# Fitting a nanobody to a TusE/DsrC/DsvC family sulfur relay protein

The starting design was a nanobody of 114 residues, modelled with its CDR2 lying along a strand near the N-terminus of the target, a TusE/DsrC/DsvC family sulfur relay protein from Desulfobacter. All structures, and the effects of all mutations, came from computation rather than measurement.

Target sequence: MATLEFNGKTFEIDEDGFLLDYNMYNEEWVKYVQTQEGIDEMTDEHWKLVEVLQDYYEKNGIAPMVRVLSKLTKFKLKHIYELFPSGPGKGACKMAGLPKPTGCV

Starting design: QVQLVESGGGLVQVGGSLRLSCVVSGSTFDNQKIGWYRQAPGKRREMVADIMAFDVKIYAGSVKGRFTISRDNAKKTSYLQMNNVKPEDTGVYYCRLEVGGDYWGQGTQVTVSS

Predicted complex (target, then binder):
């Protein structure tokens, strides 16, 4: 467990850098993950991935498996890696404020 | 050759303050990950604080709200401000620079007395 400070905002994270409390998700969290992924500007496709993940998590209590995520977004895995270089788990799920996934890898 | 030299360690009373410095030479410094680790006798070395590109700072839970990491890029120096120190903060404090590899200083002793 650690405390992350970025742009005057503070987040509690696990040892792998995921938010401990989903309700702490905000725009500064997104900007922080952008710096880690090397994403200069969020596009509609980035936001689609994040929003689908958040909607699924809110309904189901867990992140979707990659196969399910790919189906819901219509994005192939290769395209998800183009959008988030760290992948659907360490990149997209992390940006979405989800806890460390067991299925999104 | 990359060198990291820590200074500012010493004896400090419980509840007191101390400022550690780490001067880096022989390497780039801007946007590099630089941090502070500590080791008490018989314990593993543990992360205390890191500062990274974009002024991202990470603190161990045990020092949250008491320690502050900063840097001065012009001086190639990182600082650890230690406030409200506790006996468990006693140990050797090491500076670490990540720039294609890991570089460590020799350490500076901090002793918290009651």
């Amino acid at each position: 467990m650690a405390t992350l400070e970025f742009n005057g905002k503070t987040f509690e994270i696990d040892e792998d850098g995921f938010l401990l409390d989903y309700n702490m998700y905000n725009e500064e969290w997104v900007k922080y993950v952008q710096t880690q992924e090397g994403i200069d500007e969020m596009t509609d496709e980035h936001w689609k991935l994040v929003e689908v993940l958040q909607d699924y998590y809110e309904k189901n209590g867990i992140a979707p498996m990659v196969r399910v995520l790919s189906k819901l977004t219509k994005f192939k895995l290769k395209h998800i890696y183009e959008l988030f270089p760290s992948g659907p788990g360490k990149g997209a799920c992390k940006m979405a404020g989800l806890p460390k996934p067991t299925g999104c890898v | 050759q990359v060198q990291l030299v820590e200074s500012g360690g010493g004896l400090v009373q419980v509840g007191g303050s101390l400022r550690l410095s780490c001067v880096v030479s022989g390497s780039t410094f801007d946007n590099q990950k630089i941090g502070w680790y500590r080791q008490a006798p018989g314990k593993r070395r543990e992360m205390v604080a890191d500062i990274m590109a974009f002024d991202v700072k990470i603190y161990a839970g045990s020092v949250k709200g008491r320690f502050t990491i900063s840097r001065d890029n012009a001086k190639k120096t990182s600082y650890l401000q230690m406030n409200n120190v506790k006996p468990e903060d006693t140990g050797v404090y090491y500076c670490r620079l990540e720039v294609g590899g890991d570089y460590w200083g020799q350490g500076t002793q901090v002793t918290v007395s009651s």

Residues are numbered sequentially along each chain, not by an antibody scheme. The binder's K57 and Y59 made backbone-to-backbone hydrogen bonds with target E5 and T3, respectively, much as neighboring strands do in a sheet. The binder's V56 rested against target L4, F6 and Y32, and its I58 against target L4. At one end of this stretch, the binder's F54 reached T35 on a target helix. At the other, K64 of the nanobody framework touched target T3 and formed a salt bridge with target E12. Each step began from the best design so far, the current lead, and was judged against it.

## CDR2 along the target strand

The first step was A53Y, at a binder alanine that had no consistent contact with the target. Under A53Y, predicted binding was far worse, and the starting design remained the lead. The variant could not be placed reliably on the target. The large ring may have been hard to accommodate in this setting, but there were no dependable contacts to confirm that.

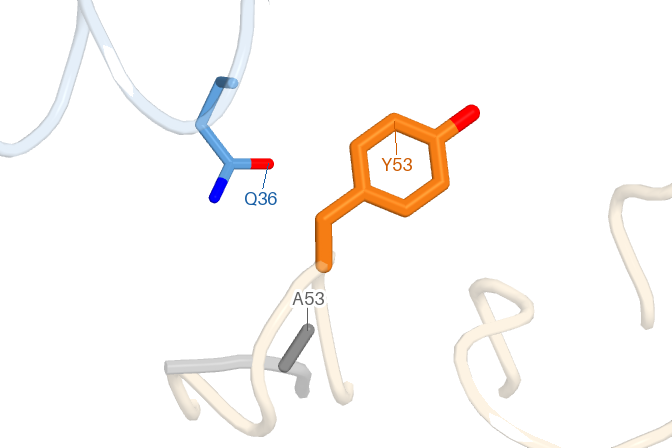
A53Y is shown near target Q36, with the old side chain gray, the new one orange and the target's residues blue. Throughout, dashed lines are the polar contacts of just the one model drawn; the description keeps to bonds found in a majority of the models.

Next came K57I/Y59T, at the two binder residues whose backbones paired with target E5 and T3. In this variant, the modelled association was far weaker than in the current lead, and the binding position became uncertain. Isoleucine and threonine branch at the beta carbon and generally suit strands, but that tendency was evidently not enough here.

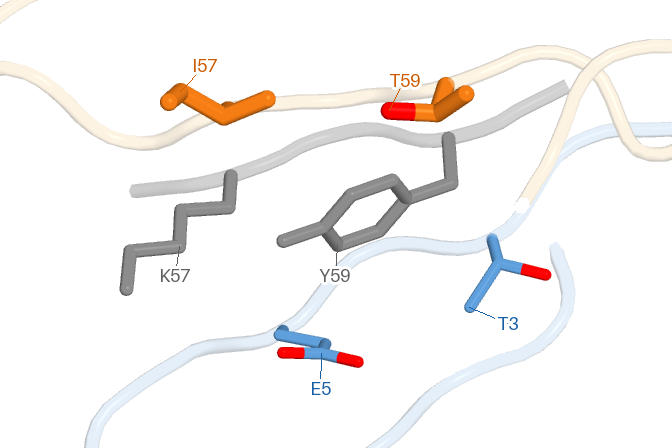
K57I/Y59T is shown with target T3 and E5.

Y59I changed only the tyrosine whose backbone bonded to target T3. According to the prediction, this variant bound worse than the current lead. It gave no trustworthy arrangement to inspect. Isoleucine offers the same backbone groups as tyrosine, so the loss suggested that a side chain can matter even where the evident contact runs through the main chain.

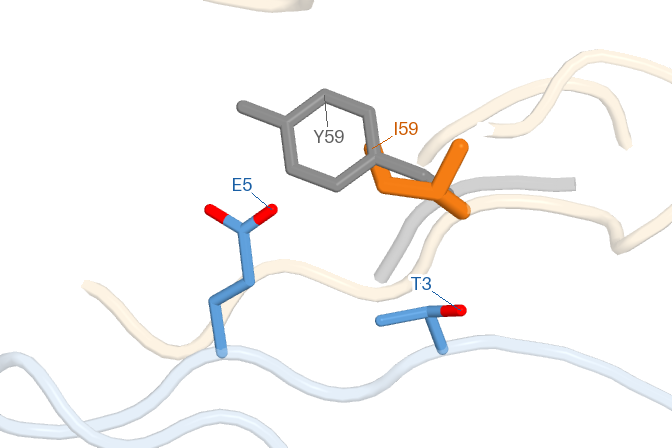
Y59I is shown beside target T3 and E5.

## The helix contact and its CDR2 neighbors

F54W/D55L enlarged the ring resting on target T35 and replaced an aspartate that only grazed target E5. Computed binding after these mutations was greatly reduced, and the nanobody had no well-defined position. Added bulk or the loss of aspartate, which often suits tight turns, may have disturbed the loop, but the two effects could not be separated.

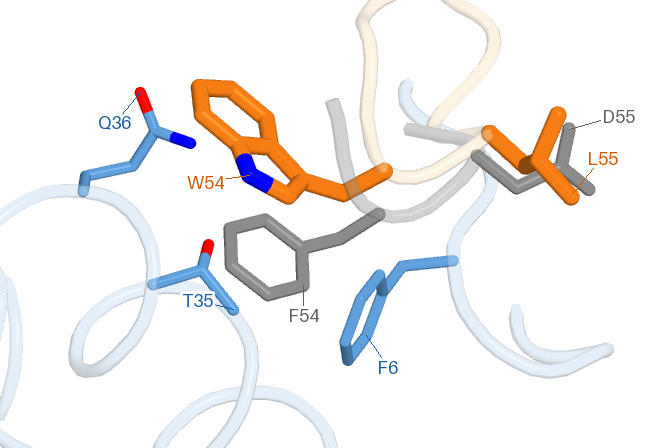
F54W/D55L is laid onto the earlier design's pose, with target F6, T35 and Q36.

The following step examined F54L/I58T, at the binder residues lying against target T35 and L4. Predicted binding was sharply diminished by the pair, and no reliable complex emerged. Threonine is smaller and more polar than isoleucine and might have covered the target leucine poorly, although F54L could also have contributed.

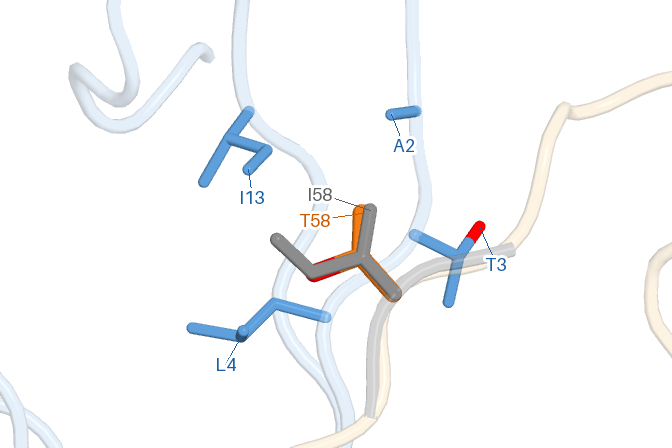
I58T is shown with target A2, T3, L4 and I13.

F54M/K57S/I58V altered those same two packing residues, along with the lysine paired to the backbone of target E5. Under these mutations, binding was expected to be far worse. The nanobody's placement was again uncertain. Valine is only one carbon short of isoleucine, but with two other changes present, its own effect could not be judged.

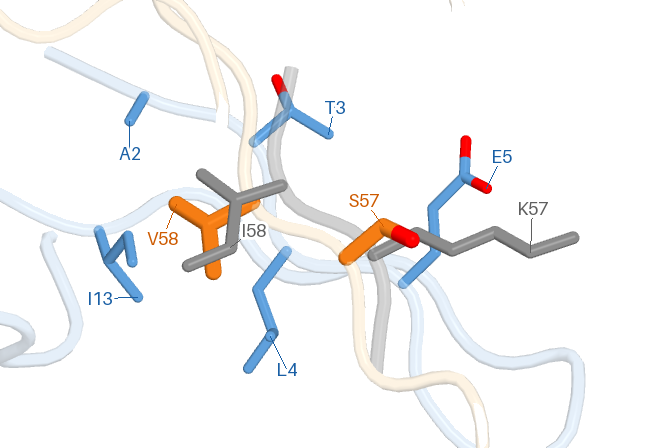
K57S and I58V are shown with target A2, T3, L4, E5 and I13.

K57L/I58K/Y59R rewrote the binder segment running along target E5, L4 and T3. In this variant, the predicted association was much weaker than in the current lead, with no settled binding geometry. One plausible cost was putting a charged lysine where isoleucine had met a hydrophobic target side chain.

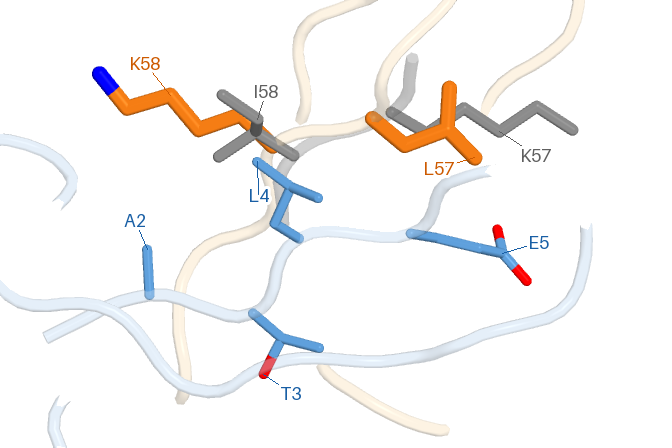
K57L and I58K are laid onto the earlier design's pose, beside target A2, T3, L4 and E5.

F54N/D55W/I58Q put polar amides at the binder positions touching target T35 and L4, and tryptophan at the one skimming target E5. According to the prediction, the variant bound far worse than the current lead, and its contacts could not be assigned with confidence. Lost hydrophobic packing at binder position 58 was again a possible cause, though an unproven one.

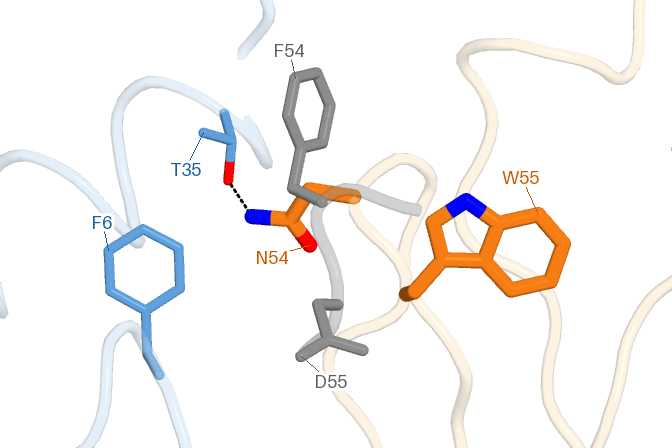
F54N and D55W are shown with target F6 and T35.

D55E lengthened the binder's acidic side chain near target E5 by one carbon. Modelled binding after this mutation was essentially unchanged, so the starting design was kept. The glutamate made only glancing contact with target E5, as the aspartate had. Keeping the same charge at so peripheral a position probably changed little for the target.

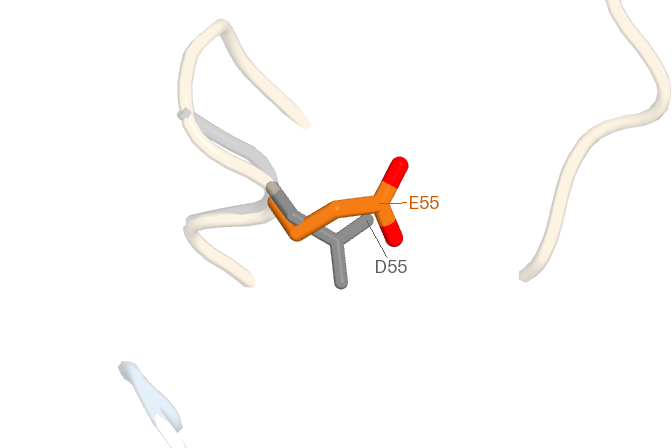
D55E is shown with no target residue close enough to be drawn.

## Where the target's strand and helix meet

V56A/K57I/Y59T shortened the binder valine that sat against target L4, F6 and Y32, and repeated the earlier mutations opposite target E5 and T3. Predicted binding was greatly enhanced by this combination, which became the current lead.

The binder's A56 still touched target F6 and Y32 but no longer L4, while its I57 and T59 kept the backbone pairing. The binder's A53 gained a backbone hydrogen bond to target Q36, and its K64 lost the salt bridge with target E12. Because K57I/Y59T alone had fared so poorly, V56A made the difference in this background. A smaller side chain may have let CDR2 settle closer to the helix. Whether V56A would have helped without the other two was not tested.

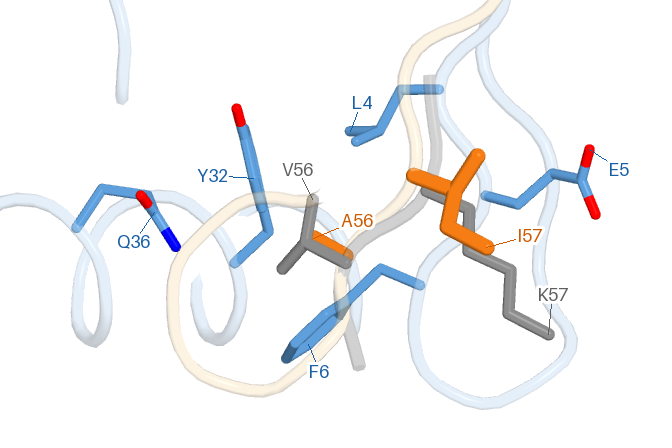
V56A and K57I are shown with target L4, E5, F6, Y32 and Q36.

On this new lead, I57D/I58L/T59H changed both residues paired with target E5 and T3, plus the isoleucine that now lay against target L4 and I13. Under these mutations, computed binding was far worse, and they were dropped. No dependable docking remained. Aspartate is a poor strand former and might also have been repelled by target E5, but any of the three changes could have been costly.

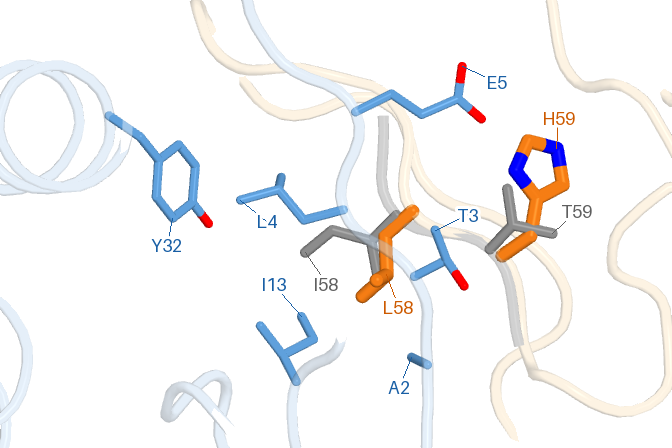
I58L and T59H are laid onto the earlier design's pose, with target A2, T3, L4, E5, I13 and Y32.

A53Y was then tried again, now at an alanine with a backbone hydrogen bond to target Q36. In this variant, the predicted association was stronger than in the current lead, and the mutation was carried forward. The tyrosine kept the hydrogen bond and added packing against target Q36. The same mutation had been very damaging in the starting design, so V56A/K57I/Y59T had probably positioned the loop where the ring could be useful. A mutation's effect can reverse once its neighbors change.

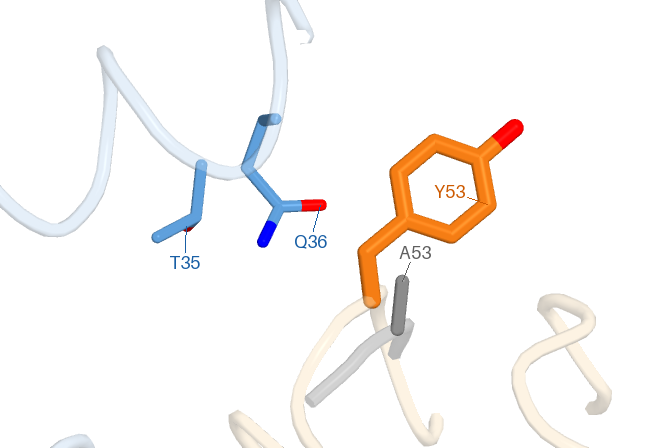
A53Y is shown with target T35 and Q36.

## The two ends of the CDR2 contact

F54M/T59Q replaced the binder's ring on target T35 and its threonine paired with target T3. According to the prediction, this variant bound far worse than the current lead. Methionine still touched target T35 and glutamine kept the backbone bond, so the contacts did not explain the loss. Giving up threonine's compact, strand-favoring shape was one possibility.

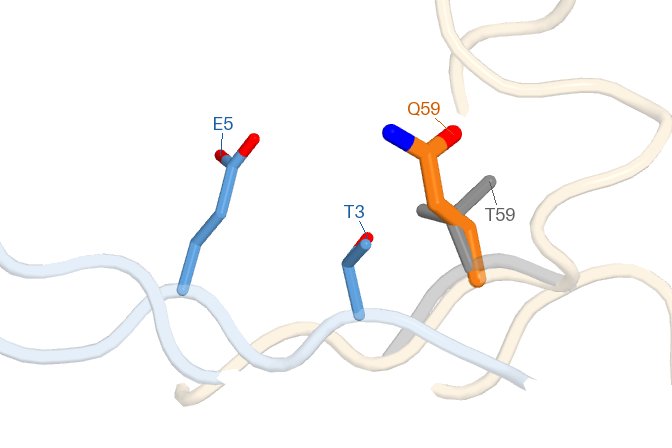
T59Q is shown with target T3 and E5.

I57V/T59L changed the binder side chains at the two backbone links to target E5 and T3. Expected binding after these mutations was greatly reduced, and the lead stood. Both hydrogen bonds survived, leaving no clear cause among the contacts. This step and the previous one both removed the binder's T59, which hinted that threonine mattered there, though neither isolated it.

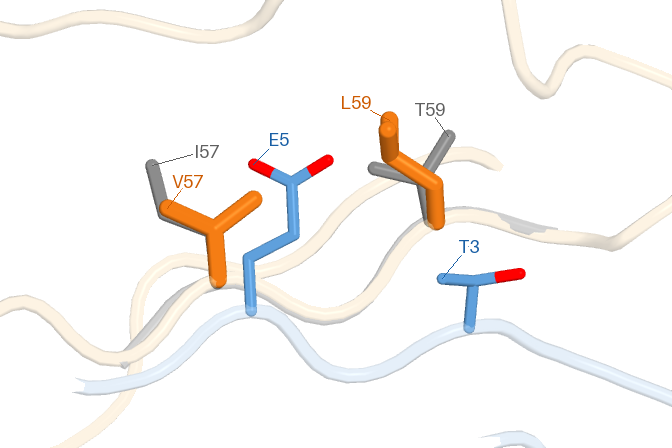
I57V/T59L is shown with target T3 and E5.

The next step examined Y53Q/F54R, which exchanged the binder's aromatic residues at target Q36 and T35 for a polar and a charged one. Modelled binding was diminished by the pair, and it was not kept. The arginine still lay against target T35, but the glutamine only brushed target T35 and Q36, losing the tyrosine's hydrogen bond and packing. That loss was the likelier cause, and a new contact between the binder's M52 and target Q36 apparently did not make up for it.

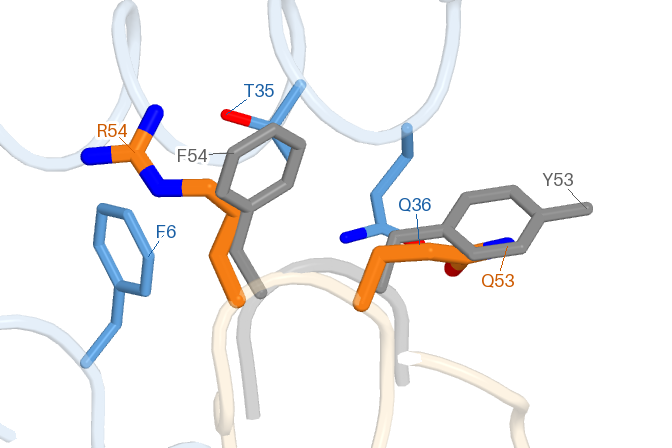
Y53Q/F54R is shown with target F6, T35 and Q36.

F54G/I57L removed the binder side chain resting on target T35 and reshaped the one at the backbone link to target E5. Under these mutations, predicted binding was better, and the variant became the current lead. Leucine kept the backbone bond, while glycine made only faint contact with target F6 and T35. The contacts alone did not account for the gain. Glycine can adopt backbone angles that are difficult for other residues and may have relaxed the loop, but the benefit could equally have come from leucine.

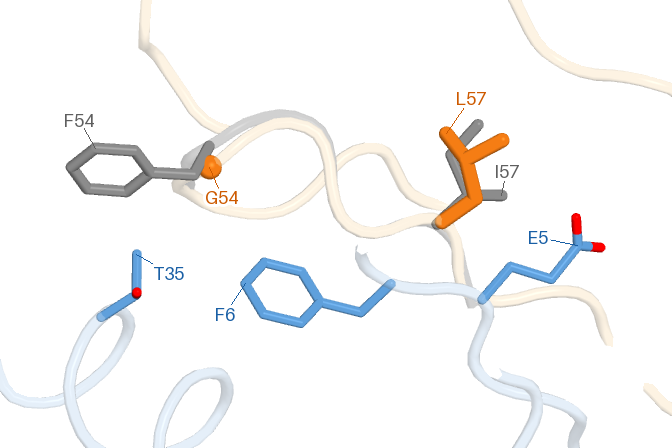
F54G/I57L is shown with target E5, F6 and T35.

## The interface as a whole

The best design carried A53Y/F54G/V56A/K57L/Y59T and was predicted to bind far better than the starting design, with a confidently modelled interface.

Final design: QVQLVESGGGLVQVGGSLRLSCVVSGSTFDNQKIGWYRQAPGKRREMVADIMYGDALITAGSVKGRFTISRDNAKKTSYLQMNNVKPEDTGVYYCRLEVGGDYWGQGTQVTVSS

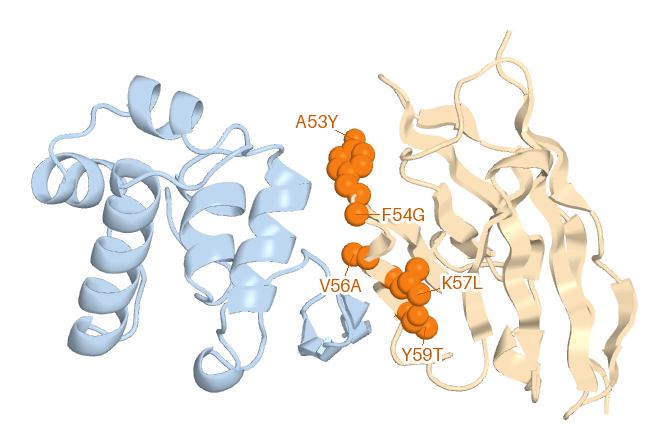
The whole final complex is shown with the target pale blue, the binder pale orange and the side chains that differ from the start as orange spheres.

The predictions favored a binder that paired its backbone with the target's N-terminal stretch: L57 with target E5, T59 with target T3, and framework G61 with target M1. The binder's I58 supplied hydrophobic packing against target L4 and I13. Its K64 touched target T3 and, in the final design, once again formed the salt bridge with target E12.

Among the binder's side chains, the best-supported preferences were a small alanine at 56, against target F6 and Y32, and, once V56A/K57I/Y59T was in place, tyrosine at 53 against target Q36. The favored strand had leucine or isoleucine at 57, isoleucine at 58 and threonine at 59. Position 54 needed no ring, at least alongside L57, and position 55 tolerated either acidic residue in the starting design.

The predictions disfavored variants that put bulky hydrophobic residues at binder position 55, replaced I58, or gave up T59 once it was established, although all these changes came with other mutations. They also disfavored introducing Y53 or the I57/T59 pair while valine still occupied binder position 56.